Q: The target is archaemetzincin from Thermoprotei, with this sequence: MIFEVLPIELRTHSLVEVVKNLLVDVFEASVVVLPYVHAPQEFENVYRRQYDGLKLLNWSSRLRTTSTSILVGVADLDAYVPGLNFIFGIADPKEGVALVFLKRLRDSNELVGTKYVSRIKKEVLHEVGHVLGLRHCSNRRCVMAFSNSIYDTDFKEFKYCYKCYDLLIRLGYRVHRTYMLEQ

The starting minibinder is: MLSKLQKSALKALEAIAKYLGLPTGEAKKIVEKAKDEKELKKVMEKFSEENGVYITPAQFEKV

Structure prediction before any mutation:
């Protein structure tokens, strides 16, 4: 399994390394970090000061370098979809792309913090879980649990529940057992 | 006829359908059947599962 990590408007190298190391540790995967990119300015709604997440999704899918890799875009910006206030992430399993938007995950002005890093890990595993074939989970502690707010994200863990973990294994993926929730 | 919450959900479904290259004509019918925010989120989740685009998390605009 190959992941391509794409830093979008993200200058904090340590956060890129957090995401890379997470994907290696969880999935026993090969991970390539792609060159830093700027988000196209035409996708920003100037009044909202937010980027259109669907336009970013379409645009970033073209930056994937192989047809068998999964692109994980890590974007230090705020994003929305028309009709929604904001989004934490977006995934297209067919295109093999997961995007995570960091601006709403910050708990302070610190560039790297324990709560902030934990939230990033949760959103990455959530969106990647969708790309690998997982649906939302009714177990509120599972990383695949549906989140309506940052409080829901803080409640869940950056681990898959037994059912979601077992499904990933049955689909043929390697997932390290330390990332399965203890029952 | 549509509530403000239903209008926001419709806008989201139409945007997702457009991204996927799908017709938007059915989105209104789907939204009209949902009575509250919980049902609207289920409608969006079902649409995502059927068509393969996931958005996390979604709070509908209240305009």
């Amino acid at each position: 399994m190959i992941f391509e990590v794409l830093p979008i408007e993200l200058r904090t190298h340590s956060l890129v390394e957090v995401v890379k190391n997470l994907l290696v540790d969880v999935f026993e995967a090969s991970v390539v970090v792609l060159p830093y990119v700027h988000a196209p300015q035409e996708f920003e709604n100037v009044y909202r000061r937010q980027y259109d997440g669907l336009k970013l999704l379409n645009w970033s899918s073209r930056l994937r370098t192989t047809s068998t890799s999964i692109l994980v875009g890590v974007a230090d910006l705020d994003a929305y979809v028309p009709g929604l206030n904001f989004i934490f992430g977006i995934a297209d399993p067919k295109e093999g792309v997961a995007l995570v938007f960091l601006k709403r995950l910050r708990d302070s002005n610190e560039l790297v913090g324990t709560k902030y890093v934990s939230r990033i890990k949760k959103e990455v595993l959530h969106e990647v879980g969708h790309v690998l074939g997982l649906r939302h989970c009714s177990n509120r502690r599972c990383v695949m649990a549906f989140s309506n707010s940052i409080y829901d994200t803080d409640f869940k863990e950056f681990k898959y529940c037994y059912k979601c973990y077992d499904l990933l294994i049955r689909l043929g993926y390697r997932v390290h057992r330390t990332y399965m929730l203890e029952q | 006829m549509l509530s403000k919450l239903q209008k926001s959900a419709l806008k989201a479904l139409e945007a997702i359908a457009k991204y996927l290259g799908l017709p938007t004509g059915e989105a209104k019918k789907i939204v009209e059947k949902a009575k509250d925010e919980k049902e609207l989120k289920k409608v969006m989740e079902k649409f995502s599962e059927e068509n393969g685009v996931y958005i996390t998390p979604a709070q509908f605009e209240k305009v």

A: All structures and outcomes here are computed with a structural model, so they are plausible but have not been confirmed by measurement.

Q: What does Glu49His, in the binder's third helix, do?

A: Predicted affinity stays about level. Glu49 lies against the target's Arg135 and forms a salt bridge with it. Histidine stays against that arginine and makes a hydrogen bond instead, which suggests that a negative charge is dispensable here. The starting design remains the reference, the best design so far, against which each mutant is compared.

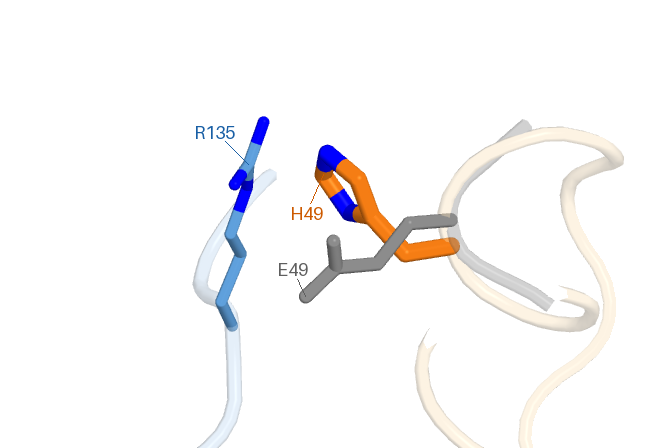
Glu49His beside the target's Arg135, with the old side chain in gray, the new one in orange and target residues in blue. Only one of the repeated predictions is pictured each time, with dashes for its possible hydrogen bonds; the text counts only contacts that most of the models share.

Q: And Tyr54Phe, in the binder's strand?

A: There is little change in predicted affinity, and Tyr54 stays. Both rings rest on the target's Pro93 and His130, and both residues make a backbone hydrogen bond with its Ala91. Phenylalanine lacks only the hydroxyl, so that group appears to contribute little.

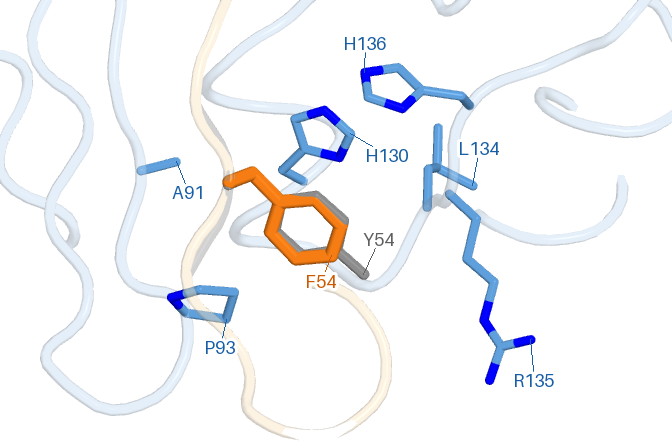
Tyr54Phe with the target's Ala91, Pro93 and His130.

Q: What about Phe60Leu, in the loop after that strand?

A: Predicted affinity holds steady, so the reference keeps Phe60. Leucine takes over the ring's contact with the target's Leu84. A nonpolar partner like Leu84 can be covered by either an aromatic or an aliphatic side chain, and the two seem to serve equally well.

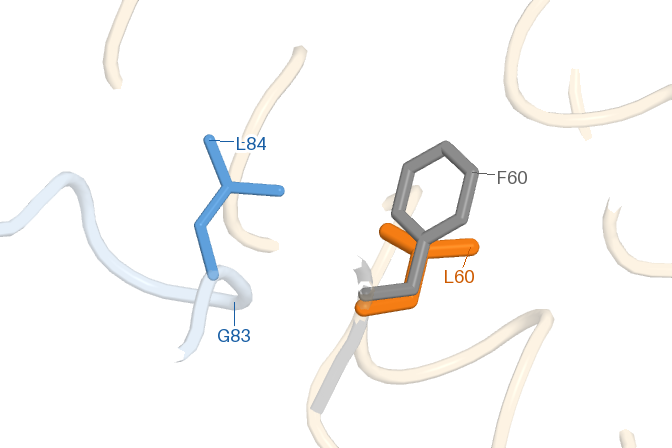
Phe60Leu next to the target's Gly83 and Leu84.

Q: How does Ile55Ala, in the strand, fare?

A: Predicted affinity rises, and this mutant becomes the reference. Isoleucine touches the target's Val81, Ile87 and Ile90, whereas alanine reaches only Ile90. Elsewhere, the binder's Met44 leaves the target's Leu84, but its Ile16 now meets the target's Leu54, and its Val53 meets Ile90 and Asp92. The branched isoleucine may be too bulky for this hydrophobic spot, with a methyl group letting the surrounding binder settle closer.

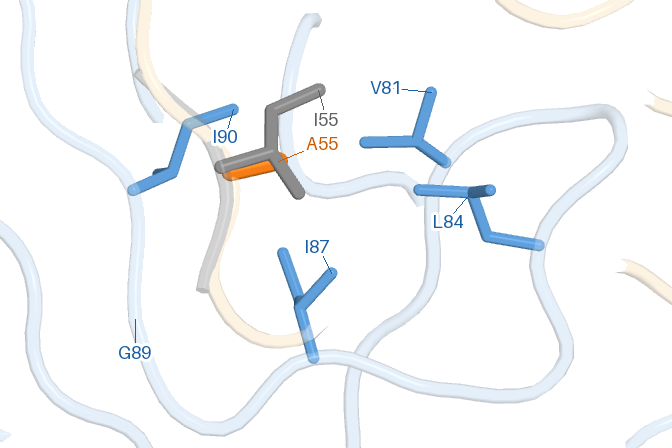
Ile55Ala among the target's Val81, Ile87 and Ile90.

Q: What happens with Tyr54Ser?

A: Predicted affinity falls sharply, and the mutation is dropped. Serine keeps the backbone bond to the target's Ala91 and even adds a hydrogen bond to His130, but it no longer reaches Pro93. The binder's Ile16 also loses the target's Leu54. New contacts from the binder's Met44 to Leu84 and Glu49 to the His136 backbone do not compensate. Since phenylalanine is tolerated, the likely requirement is a broad ring spanning the target's Pro93 and His130.

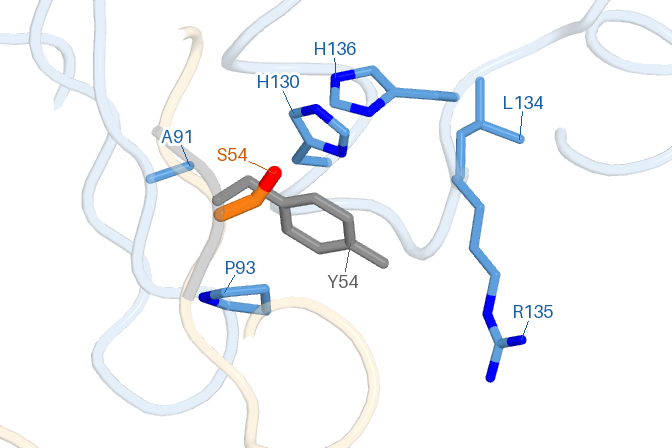
Tyr54Ser near the target's Ala91, Pro93 and His130.

Q: What does Lys41Tyr do in the third helix?

A: It leaves predicted affinity about where it was. Lysine hydrogen-bonds to the target's Asn148, while tyrosine gives that up and leans on Phe146 in the same target loop. A polar contact is exchanged for an aromatic one of apparently similar worth. Lys41 is retained.

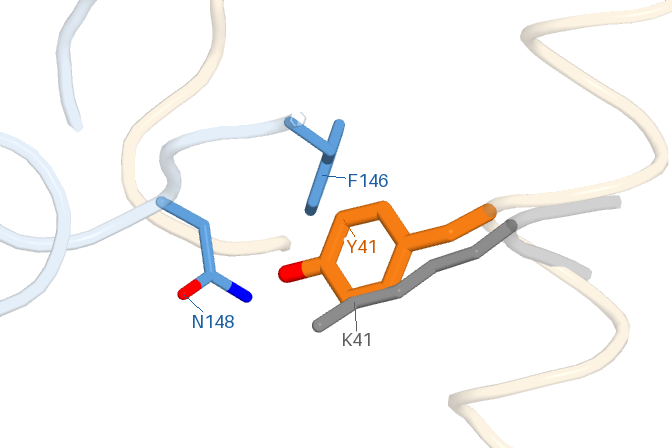
Lys41Tyr with the target's Phe146 and Asn148.

Q: And Phe60Gly?

A: This brings a large fall in predicted affinity, so Phe60 stays. Phenylalanine covers the target's Leu84 and makes a backbone hydrogen bond to Asn85, but glycine has no lasting contact with the target. The disturbance spreads: the binder's Gln59 moves its backbone pairing from the target's Asn85 to Asn148, Glu61 loses its salt bridge to Arg48, and Lys41 loses its bond to Asn148. New contacts with the target's Phe88 and Gly89 do not make up for this. As leucine also works, a sizeable hydrophobic side chain probably anchors this binder loop, and glycine's flexibility may loosen it further.

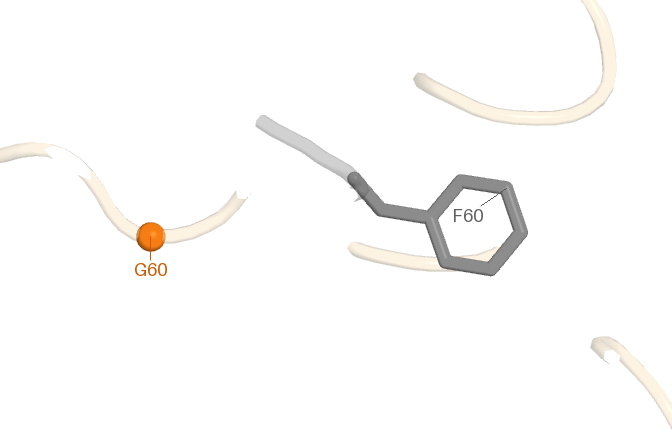
Phe60Gly, with the old binder laid onto the new pose and no target residue near enough to draw.

Q: How about its neighbor, with Gln59Asn?

A: Here predicted affinity rises, and Asn59 joins Ala55 in the reference. Both glutamine and asparagine pair through their backbone with the target's Asn85 and hydrogen-bond to the backbone of its Asn148, so the contacts do not explain the gain. Asparagine is a methylene shorter and may give up less freedom on binding, but that is conjecture.

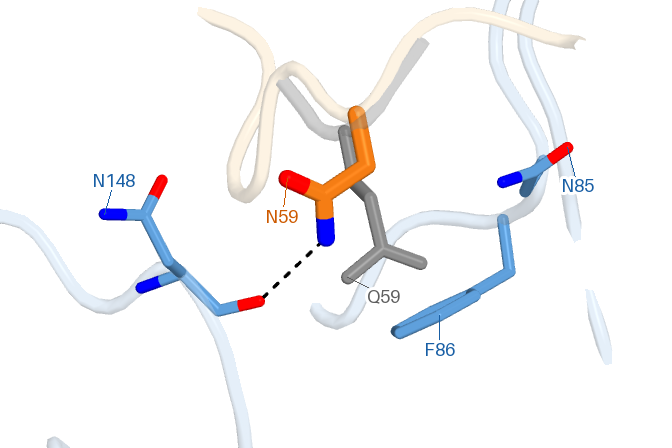
Gln59Asn with the target's Asn85, Phe86 and Asn148.

Q: What comes of Thr56Ser, in the strand?

A: Predicted affinity hardly moves, and the reference keeps threonine. Either residue forms backbone hydrogen bonds with Phe88 and Gly89 of the target's strand, and either bonds to His126 in a target helix. Serine loses threonine's hydrogen bond to Glu127 and its close packing against His126. The backbone pairing may therefore matter more than those side-chain details.

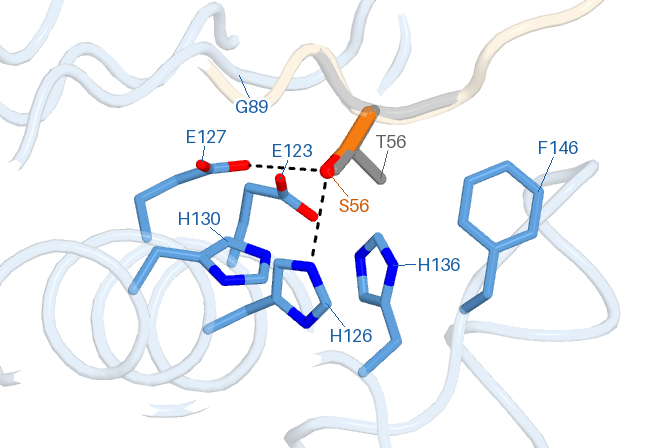
Thr56Ser near the target's Gly89, His126 and Glu127.

Q: What about Ala15Met, in the binder's first helix?

A: The mutant's predicted affinity is much the same, so it is not carried forward. Alanine already touches the target's Pro82, and methionine finds no additional partner. There seems to be room for a longer side chain, but no reward for it.

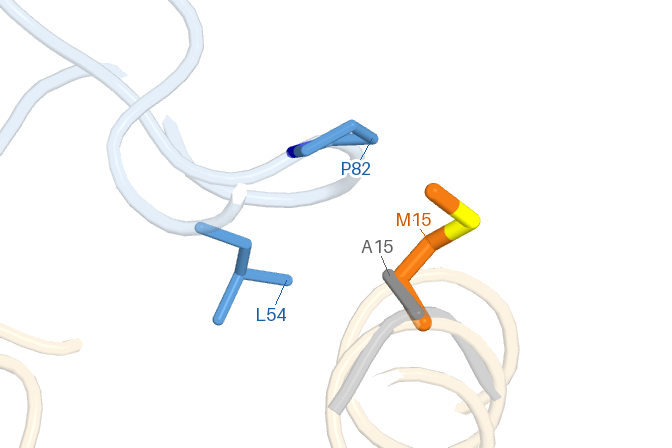
Ala15Met with the target's Leu54 and Pro82.

Q: And Glu45Leu, in the third helix?

A: Predicted affinity falls, and Glu45 is kept. Glutamate lies against the target's His136 and hydrogen-bonds to it. Leucine cannot make that bond and contacts the target's Phe146 instead. The binder's Tyr54 picks up a contact with His136, while its Val53 loses the target's Asp92. A polar partner for the histidine appears to be worth more here than added hydrophobic contact.

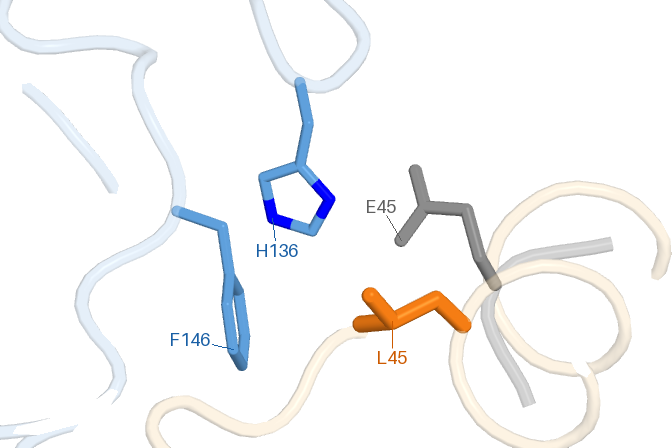
Glu45Leu beside the target's His136 and Phe146.

Q: How does Ala55Gly compare?

A: It makes predicted affinity fall, so alanine stays. The alanine methyl sits against the target's Ile90, whereas glycine only grazes Gly89, Ile90 and Phe146. The binder's Thr56 and Ala58 gain contact with Phe146, and its Val53 loses Asp92. Taken with the isoleucine result, this points to a preferred size: a methyl fills the space without crowding it. Glycine may also make the strand less stable.

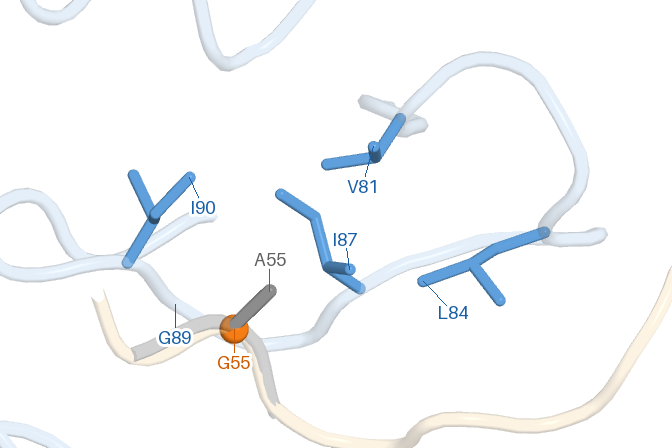
Ala55Gly among the target's Ile87, Gly89 and Ile90.

Q: What does Ser8Gly do in the first helix?

A: No real change in predicted affinity follows, and Ser8 remains. Serine rests on the target's Gly83, which glycine only brushes, but the binder's Ala12 now touches that residue. The binder's Asn59 also trades its bond to the target's Asn148 backbone for further bonds to Asn85. The serine contact seems minor, or easily replaced.

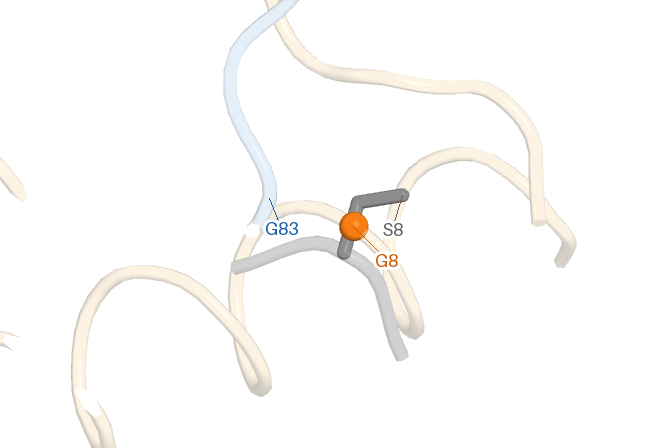
Ser8Gly next to the target's Gly83.

Q: And Glu49Asp?

A: Predicted affinity is essentially unchanged, and the mutation is set aside. The shorter aspartate still touches the target's Arg135 but does not form the salt bridge. This agrees with the histidine mutant: the ion pair seems to add little, perhaps because water competes for both charges.

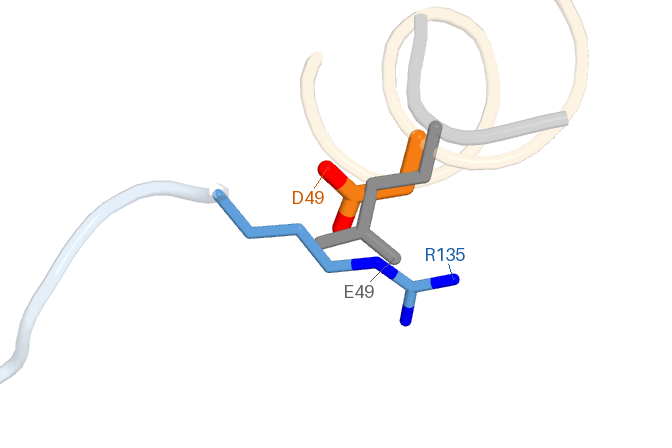
Glu49Asp with the target's Arg135.

Q: What happens with Ala58Phe, in the loop after the strand?

A: Predicted affinity rises, and the reference now carries Phe58 as well. Alanine makes only glancing contact with the target's Leu84 and Phe146, while the new ring settles against Phe146. The binder's Asn59 gains a hydrogen bond to the target's Asn85 and contact with Phe86, and its Phe60 gains a backbone bond to Asn85. In exchange, Asn59 gives up the target's Asn148 backbone, and the binder's Val53 leaves Asp92. The gain plausibly comes from burying two aromatic surfaces against each other, perhaps helped by the loop's closer fit to Asn85.

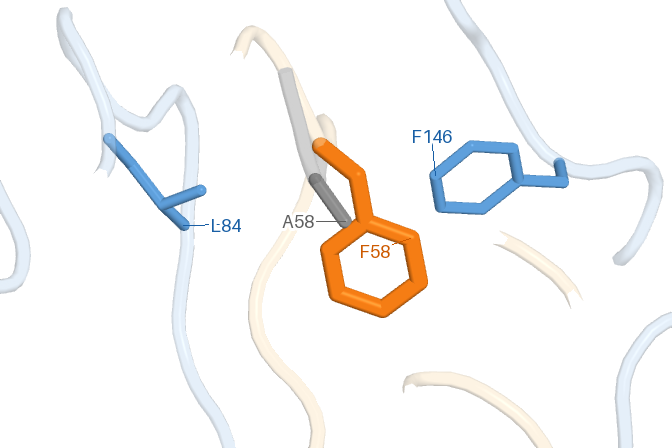
Ala58Phe with the target's Leu84 and Phe146.

Q: What does Thr56Ser do with Phe58 in place?

A: Again predicted affinity stays about the same, and Thr56 is retained. Serine preserves the backbone bonds to the target's Phe88 and Gly89, loses the hydrogen bond to Glu127 and touches Phe146. In both settings, then, the bond to Glu127 appears expendable while the strand pairing holds.

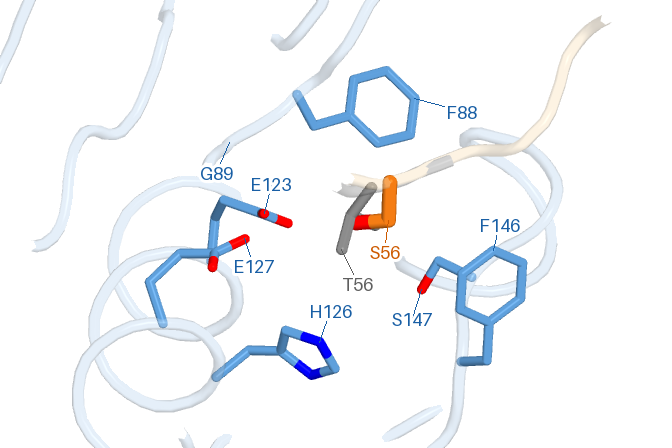
Thr56Ser near the target's Phe88, Gly89, Glu127 and Phe146.

Q: And Gly52Lys, in the loop before the strand?

A: Predicted affinity shows no clear shift, so Gly52 stays. Glycine only skims the target's Ala91, Asp92 and Pro93, whereas lysine lies against Pro93. The binder's Thr56 gains contact with the target's Phe146 and Ser147 but loses its bond to Glu127, and the binder's Val53 loses Ile90. These gains and losses may simply cancel.

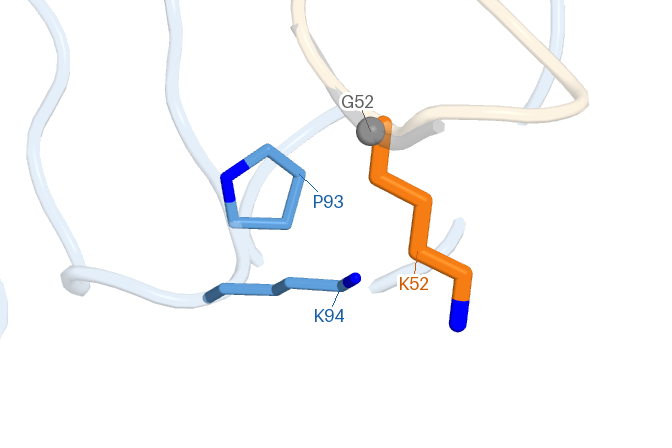
Gly52Lys beside the target's Pro93 and Lys94.

Q: Which design is best overall?

A: It is Ile55Ala + Gln59Asn + Ala58Phe. Its predicted affinity is far above that of the starting design, and its interface is modelled with confidence. The sequence is: MLSKLQKSALKALEAIAKYLGLPTGEAKKIVEKAKDEKELKKVMEKFSEENGVYATPFNFEKV

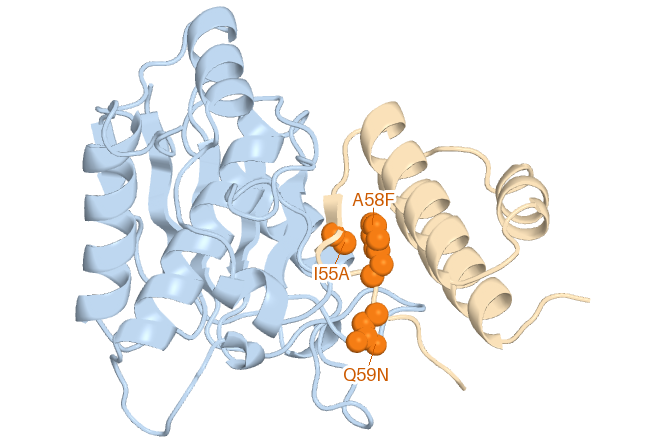
The final complex, with the target in pale blue, the binder in pale orange and the side chains that differ from the start as orange spheres.

Q: What does this target want from a binder?

A: The predictions favor a binder strand that pairs through its backbone with the target's Phe88, Gly89 and Ala91, followed by a loop that follows the target's Gly83 to Asn85. Along this stretch, binder position 54 wants an aromatic ring over the target's Pro93 and His130, and position 55 an alanine against Ile90. Position 56 accepts threonine or serine. Position 58 benefits from phenylalanine against the target's Phe146, position 59 prefers asparagine to glutamine, and position 60 needs a hydrophobic group such as phenylalanine or leucine on Leu84. In the third helix, glutamate at 45 is favored as a partner for the target's His136.

Binder positions 8, 15, 41, 49 and 52 tolerate the substitutions tried, without predicted gain. The binder's Tyr19, against the target's Leu54, Leu57, Asn58 and Asp92, and its Glu61, paired with Arg48, are in both the starting and final interfaces, but their importance is untested.

Above all, the predictions argue against serine at binder position 54 and glycine at 60. They also disfavor leucine at 45, and either isoleucine or glycine at 55, where a single methyl group appears to fit best.